A tryptophan on a β-strand marked the site on the target, a bacterial VOC family protein, with a methionine, a short helix and several acidic residues nearby. The binder was an 82-residue minibinder that met this surface with two helices and a loop. All structures and binding outcomes here came from a model that predicts structures, and none was measured.

Target sequence: MRLYGVRVFVGDAQKAFAFYRETLGLEESWRMEQAQTAGYTVGEAELIVEYCDPKGDDADLIGRFVGVSLQVEDIAEVYENLIDKGVEFLSPPQKQPWGGTLAHFKDPAGNVLTLLG

Starting binder sequence: SHKRPYTEAESQAMIKKFRAMADEVLQMVRDDPGIDLKEVEKMTDMLQMMVNKYAARLNEANAAELRGAFEEFKVELKRLLQ

This is the structural model for those sequences.
């Protein structure tokens, strides 16, 4: 069993694609413009950014706590860079009781992802 | 069980939209002889997931039409990749 990917649901595909590709600097593996869906490489897996109509039946999938941790070498530096780009963080990087350092941030759709340092 | 079935108009619009999505992938393959086959496979997997999702809200005739469109896509994709 291997992690294939994690689906992240958004209400504005072009804004989200710009965020994952440009703001986070993730490599775009593929993009389907007609489907408003794209894959962004994270190690051996992908974040799959998928459009849902904000007024449609699946609107409640948009803007969730995803629970994906993106490991980085220098979390303080990454945090400051993303703050400078206007990324909303729930808090600055915080040391956890188990020894890791976390910073939770929002994509443009309100999905919450996590830096791990 | 909580999603209403599509109307006939919605069903035909969805099938037309699916054909446009599939045609986009085929055109990407035609335009790029060096395309990464792993990327094509991932896009094909996404098209399959869309078929499964949409078919659940279609009547049998429209679901068969949608599945047929995906089979046509797979046949053409195989031809382009040989």
């Amino acid at each position: 069993m291997r992690l294939y990917g994690v689906r992240v649901f958004v209400g504005d595909a072009q804004k989200a694609f710009a965020f994952y590709r440009e703001t986070l600097g993730l490599e775009e593996s593929w993009r389907m413009e007609q489907a408003q869906t794209a894959g962004y490489t994270v190690g051996e897996a992908e974040l799959i950014v998928e459009y849902c109509d904000p007024k449609g039946d699946d609107a409640d999938l948009i803007g969730r706590f995803v629970g994906v941790s993106l490991q980085v070498e220098d979390i303080a530096e990454v945090y400051e860079n993303l703050i400078d780009k206007g990324v909303e963080f729930l808090s600055p990087p915080q040391k956890q009781p188990w020894g890791g350092t976390l910073a939770h941030f929002k994509d443009p759709a309100g999905n919450v992802l996590t830096l791990l340092g | 069980s909580h999603k209403r079935p599509y109307t006939e108009a919605e069903s035909q619009a969805m099938i037309k939209k699916f054909r446009a999505m599939a045609d986009e992938v085929l055109q990407m393959v035609r335009d790029d002889p060096g395309i990464d086959l792993k990327e094509v496979e991932k896009m094909t997997d996404m098209l399959q997931m869309m078929v499964n999702k949409y078919a659940a809200r279609l009547n049998e005739a429209n679901a068969a039409e949608l599945r047929g469109a995906f089979e046509e896509f797979k046949v053409e994709l195989k031809r382009l990749l040989q």

Each trial made one mutation in the reference, meaning the best binder so far.

Trial 1 made Lys42→Thr in binder helix 2, where the lysine lay against target Trp30 and formed a salt bridge with target Glu46. Predicted binding was weaker, and the starting design remained the reference. Threonine touched Trp30 and hydrogen-bonded to target Tyr4, but the salt bridge was gone, as was the contact between binder Ala20 and target Gln34. The new hydrogen bond apparently did not make up for the lost charge pair.

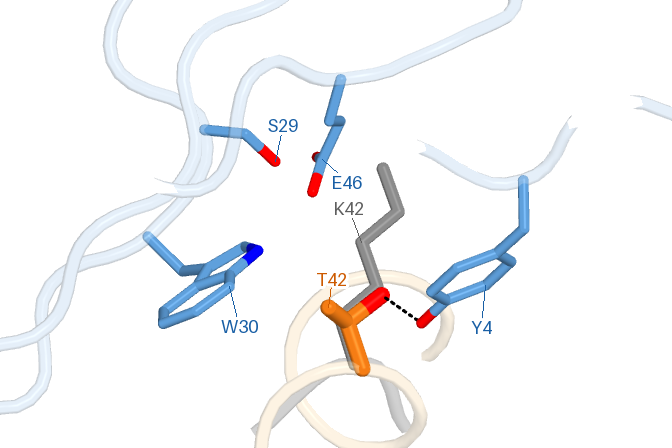
Lys42→Thr near target Tyr4, Ser29, Trp30 and Glu46, with the old side chain gray, the new one orange and target residues blue. Here and below, any dashes link polar atoms that lie close in one sampled model; some don't hold up in repeat predictions, and the text doesn't count them.

Trial 2 tested Lys3→Arg in the binder's N-terminal loop. The lysine hydrogen-bonded to the backbone of target Asp57 and paired with target Asp58. Expected affinity was about the same, so lysine stayed. Arginine kept both interactions and added a salt bridge to target Asp60, perhaps worth little on a mobile loop.

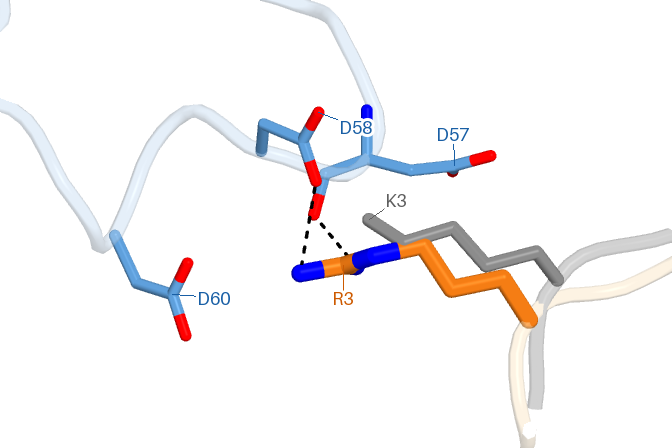
Lys3→Arg with target Asp57, Asp58 and Asp60.

In trial 3, Met49→Leu replaced a helix 2 side chain that rested against target Arg7. Predicted binding hardly moved, and the reference stood. Leucine made no consistent contact with the target, which suggested that the methionine had contributed little.

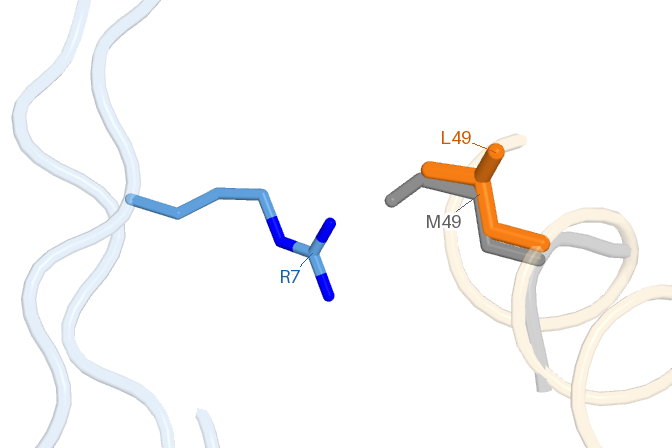
Met49→Leu beside target Arg7.

Trial 4 introduced Arg57→Ile in helix 2, where the binder's arginine formed a salt bridge with the target's Asp57. The mutation was predicted to diminish binding greatly and was dropped. The variant could not be placed reliably on the target, so its contacts were unknown. A short, nonpolar side chain cannot pair with aspartate, and the binder may have lost an anchor on the acidic loop.

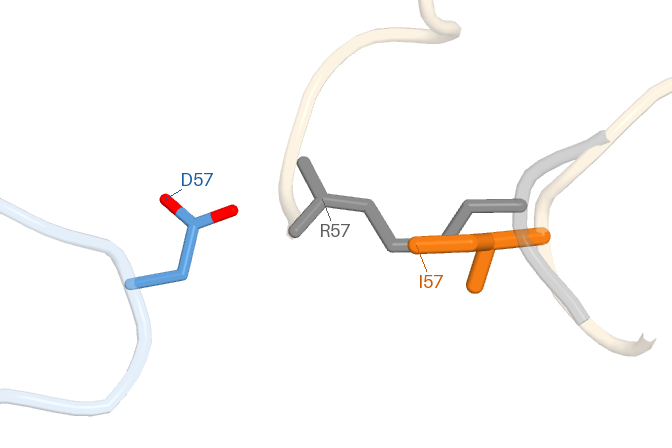
Arg57→Ile near target Asp57, with the variant laid onto the reference pose.

Trial 5 moved to helix 1 with Lys17→Leu, at a lysine that only grazed target Gln34 and Gln36. The variant was a far poorer predicted binder and was set aside. No dependable binding arrangement emerged, and the lysine's faint contacts did not explain so large an effect.

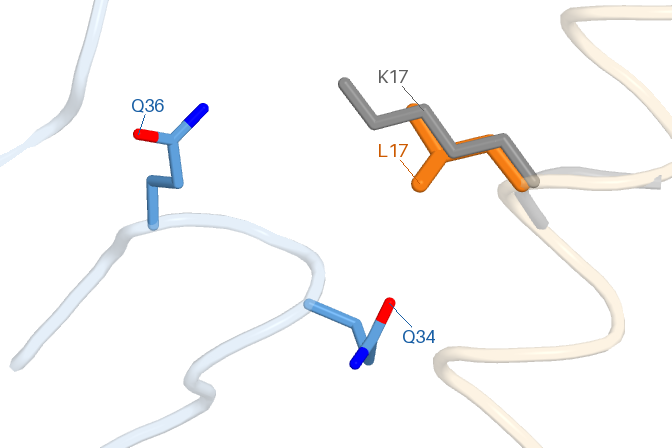
Lys17→Leu near target Gln34 and Gln36, with the variant superimposed on the reference pose.

Trial 6 made Met49→Tyr, again replacing the methionine that leaned on target Arg7. This was predicted to boost binding, and the variant became the reference. Tyrosine lay against target Glu50 and hydrogen-bonded to it, while binder Lys53 gained a salt bridge to the same glutamate. A long side chain ending in a hydroxyl probably suited this charged patch better than methionine or leucine, neither of which has a side-chain hydrogen bond donor.

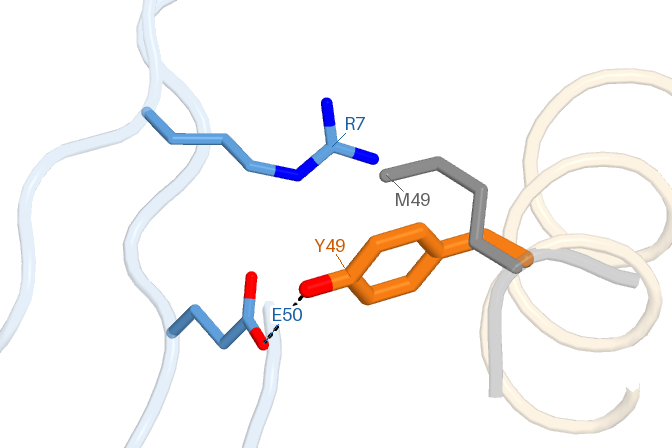
Met49→Tyr with target Arg7 and Glu50.

Trial 7 tested Lys53→Asn in helix 2, where the lysine bridged target Glu50 and Asp58. The mutation was expected to reduce affinity and was not kept. Asparagine found no lasting partner on the target, probably because it lacked both the reach and the charge to engage those carboxylates.

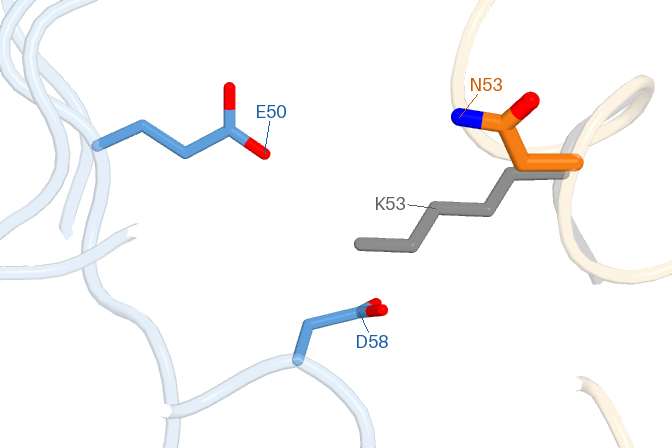
Lys53→Asn with target Glu50 and Asp58.

In trial 8, Met21→Ala shortened a helix 1 side chain that touched Gln34 and Ala35 of the target's short helix. Predicted binding was stronger, and Ala21 joined Tyr49 in the reference. Alanine kept both contacts. Binder Lys17 now touched Ala35 and hydrogen-bonded to target Gln36, although binder Lys53 lost its bridge to target Asp58. The smaller residue may have let helix 1 settle more favorably against the target.

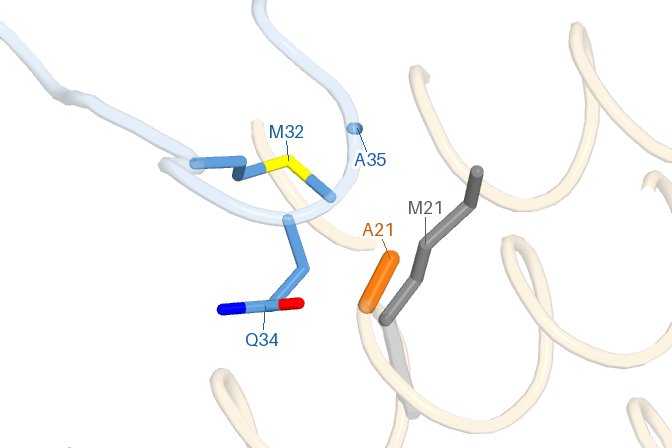
Met21→Ala facing target Met32, Gln34 and Ala35.

Trial 9 made Glu24→Leu in helix 1. The glutamate lay along target Met32, Glu33 and Gln34 and hydrogen-bonded to the backbone of the latter two. Predicted binding was much weaker, and glutamate was retained. The leucine variant gave no trustworthy pose. A carboxylate can accept hydrogen bonds from the free backbone amides at the start of a helix, and leucine probably left those groups without a partner.

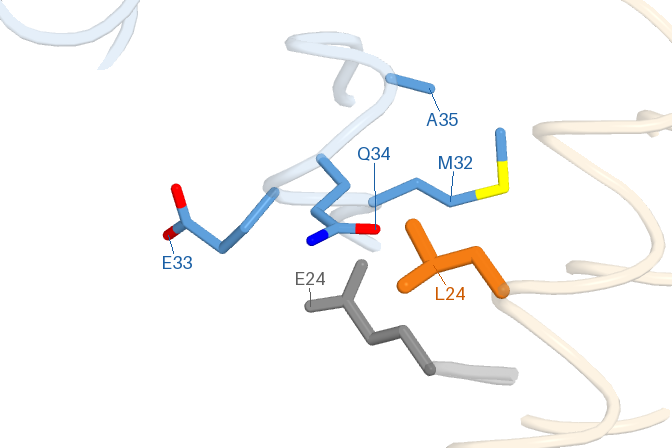
Glu24→Leu with target Met32, Glu33, Gln34 and Ala35.

Trial 10 introduced Lys42→Leu. In this reference the lysine hydrogen-bonded to target Ser29, in addition to touching target Trp30 and pairing with target Glu46. Expected affinity fell sharply, and the mutation was discarded. Leucine touched target Tyr4, Trp30 and Glu46 but made neither polar interaction, while binder Lys53 regained target Asp58. As with threonine, nonpolar contact seemed a poor substitute for a positive charge beside Glu46.

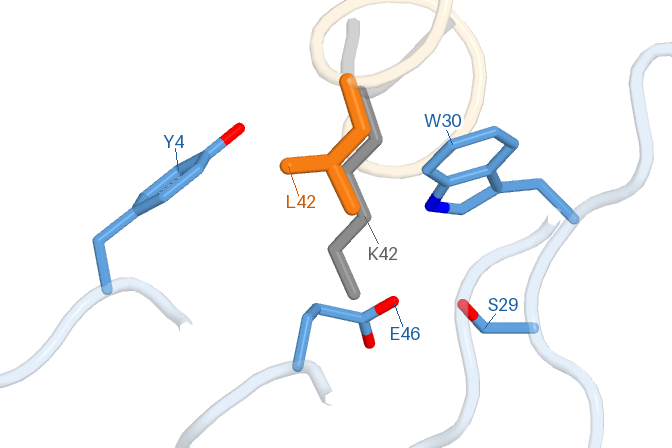
Lys42→Leu among target Tyr4, Ser29, Trp30 and Glu46.

Trial 11 tested Met43→Ile, at a helix 2 methionine that sat against target Trp30 and Met32. The result was a much poorer predicted binder, leaving the reference unchanged. Isoleucine touched the same two residues, and binder Met46 gained a contact with target Ile48, so the contacts did not account for the loss. A rigid, β-branched side chain may have fitted this surface less well than flexible methionine.

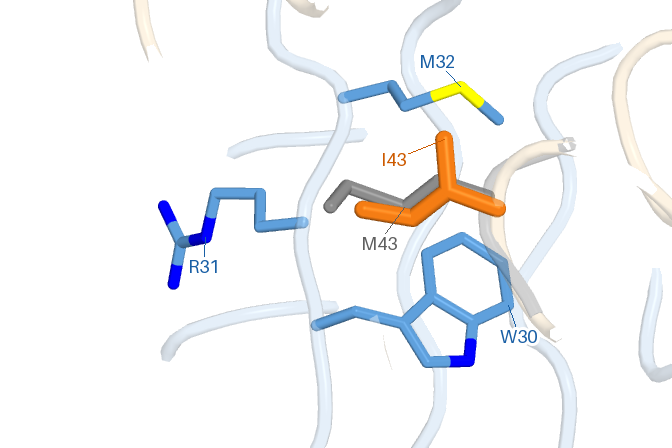
Met43→Ile with target Trp30, Arg31 and Met32.

In trial 12, Leu47→Pro changed another helix 2 residue in contact with target Met32. It was predicted to diminish binding severely and was not carried forward. The modelled complex was too uncertain to read. Proline lacks the amide hydrogen needed within a helix, so it probably distorted helix 2 as well as removing the leucine's nonpolar contact.

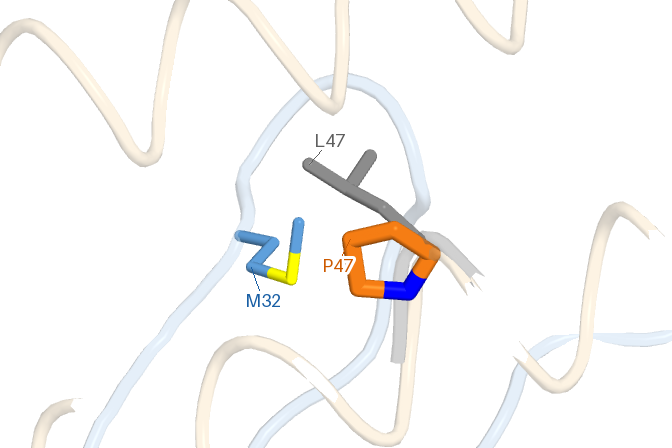
Leu47→Pro beside target Met32.

Trial 13 made Ala21→Tyr, where the alanine touched target Gln34 and Ala35. Predicted binding was essentially unchanged, and alanine stayed. Tyrosine kept both contacts, and binder Lys53 recovered its bridge to target Asp58, but binder Lys17 lost target Ala35 and Gln36, and binder Ala20 lost Gln34. These changes may have offset one another. Since a bulky ring did about as well as alanine, small size alone could not explain the earlier advantage over methionine.

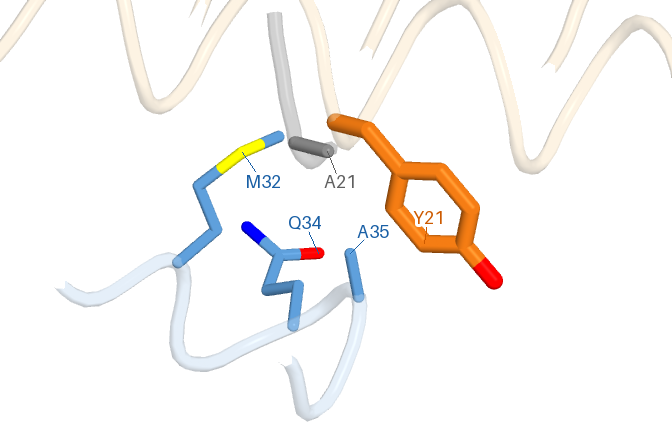
Ala21→Tyr facing target Met32, Gln34 and Ala35.

Trial 14 tested Glu24→His, at the glutamate that touched target Met32 and held the backbone of target Glu33 and Gln34. The mutation was expected to reduce affinity, and the reference stood. Histidine contacted only Gln34, with a hydrogen bond. Binder Ala21 came away from target Gln34 and Ala35, and binder Lys17 lost its hydrogen bond to target Gln36. Histidine seemed to replace part of the glutamate's polar role, which could explain why it cost less than leucine.

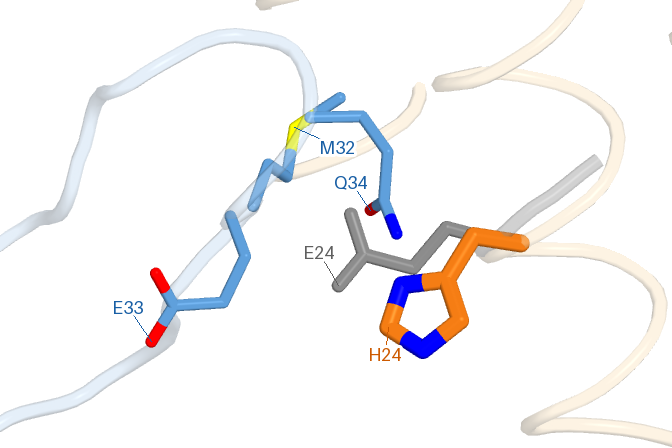
Glu24→His with target Met32, Glu33 and Gln34.

In trial 15, Glu39→Lys reversed the charge of a helix 2 residue lying against target Ser29 and Trp30. This was expected to enhance affinity, and Lys39 entered the reference. The lysine touched only Trp30 and formed no salt bridge with the target, so direct contacts did not explain the gain. A better overall charge match with the acidic site was one possible reason.

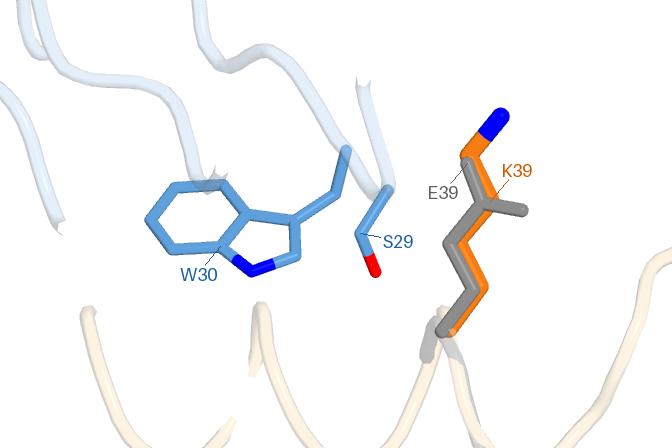
Glu39→Lys beside target Ser29 and Trp30.

Trial 16 repeated Lys3→Arg in the updated reference, where the lysine still engaged the backbone of target Asp57 and the side chain of target Asp58. Predicted binding again held level, and lysine was kept. This time arginine had no persistent target contact. Similar outcomes with and without those interactions suggested that this loop position mattered little.

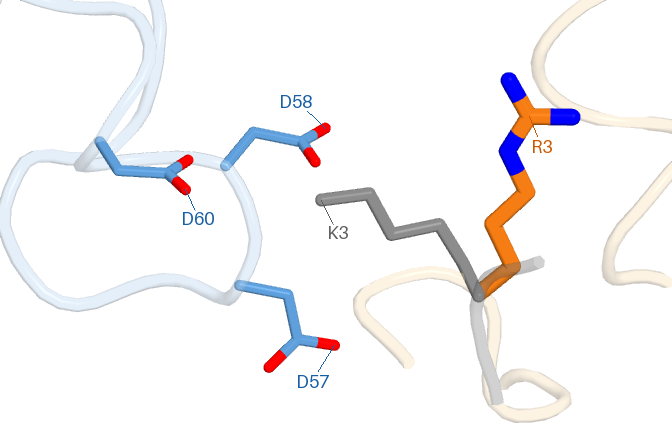
Lys3→Arg in the updated reference, near target Asp57, Asp58 and Asp60.

Trial 17 made Lys42→Arg, at the lysine that contacted target Ser29, Trp30 and Glu46. The variant was a comparable predicted binder and was not adopted. Arginine lost the Ser29 hydrogen bond and touched target Tyr4, while preserving the Trp30 contact and the Glu46 salt bridge. Set beside threonine and leucine, it pointed to positive charge as the likely requirement here.

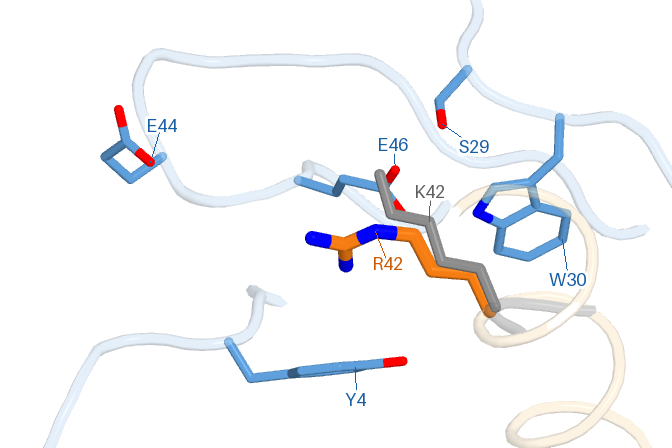
Lys42→Arg among target Tyr4, Ser29, Trp30, Glu44 and Glu46.

The best design overall carried Met21→Ala/Glu39→Lys/Met49→Tyr. Its predicted binding was far stronger than that of the start, and its interface was modelled with confidence. In that structure, binder Lys53 paired with both Glu50 and Asp58 of the target.

Final binder sequence: SHKRPYTEAESQAMIKKFRAAADEVLQMVRDDPGIDLKKVEKMTDMLQYMVNKYAARLNEANAAELRGAFEEFKVELKRLLQ

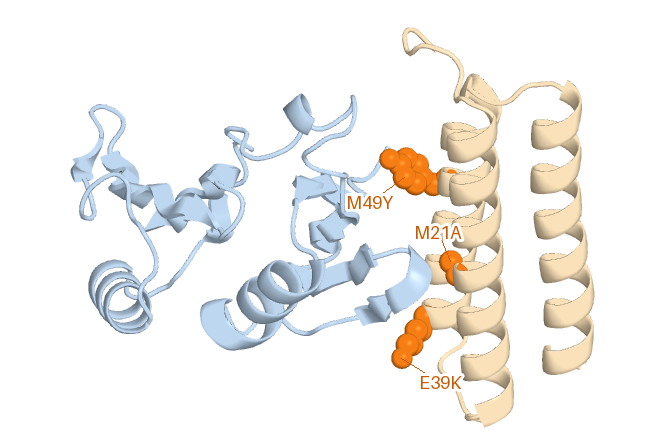
The final complex, with the target pale blue, the binder pale orange and the side chains of Met21→Ala/Glu39→Lys/Met49→Tyr as orange spheres.

Taken together, the predictions favored a binder that covered target Trp30 and Met32 with nonpolar side chains, here Val25, Met43, Met46 and Leu47. Around that center they favored positive charge along helix 2: lysine or arginine at binder position 42 for target Glu46, Lys53 for target Glu50 and Asp58, Arg57 for target Asp57, and lysine over glutamate at position 39. They also favored well-placed hydrogen bonds, between binder Glu24 and the backbone of the target's short helix, and between binder Tyr49 and target Glu50. Binder position 21 accepted alanine or tyrosine, with alanine preferred to methionine, and position 3 took lysine or arginine alike.

The predictions disfavored uncharged replacements at binder positions 42, 53 and 57, loss of the carboxylate at 24, isoleucine at 43 and proline at 47. They also disfavored leucine at 17, where the original lysine had seemed only marginally involved in the interface.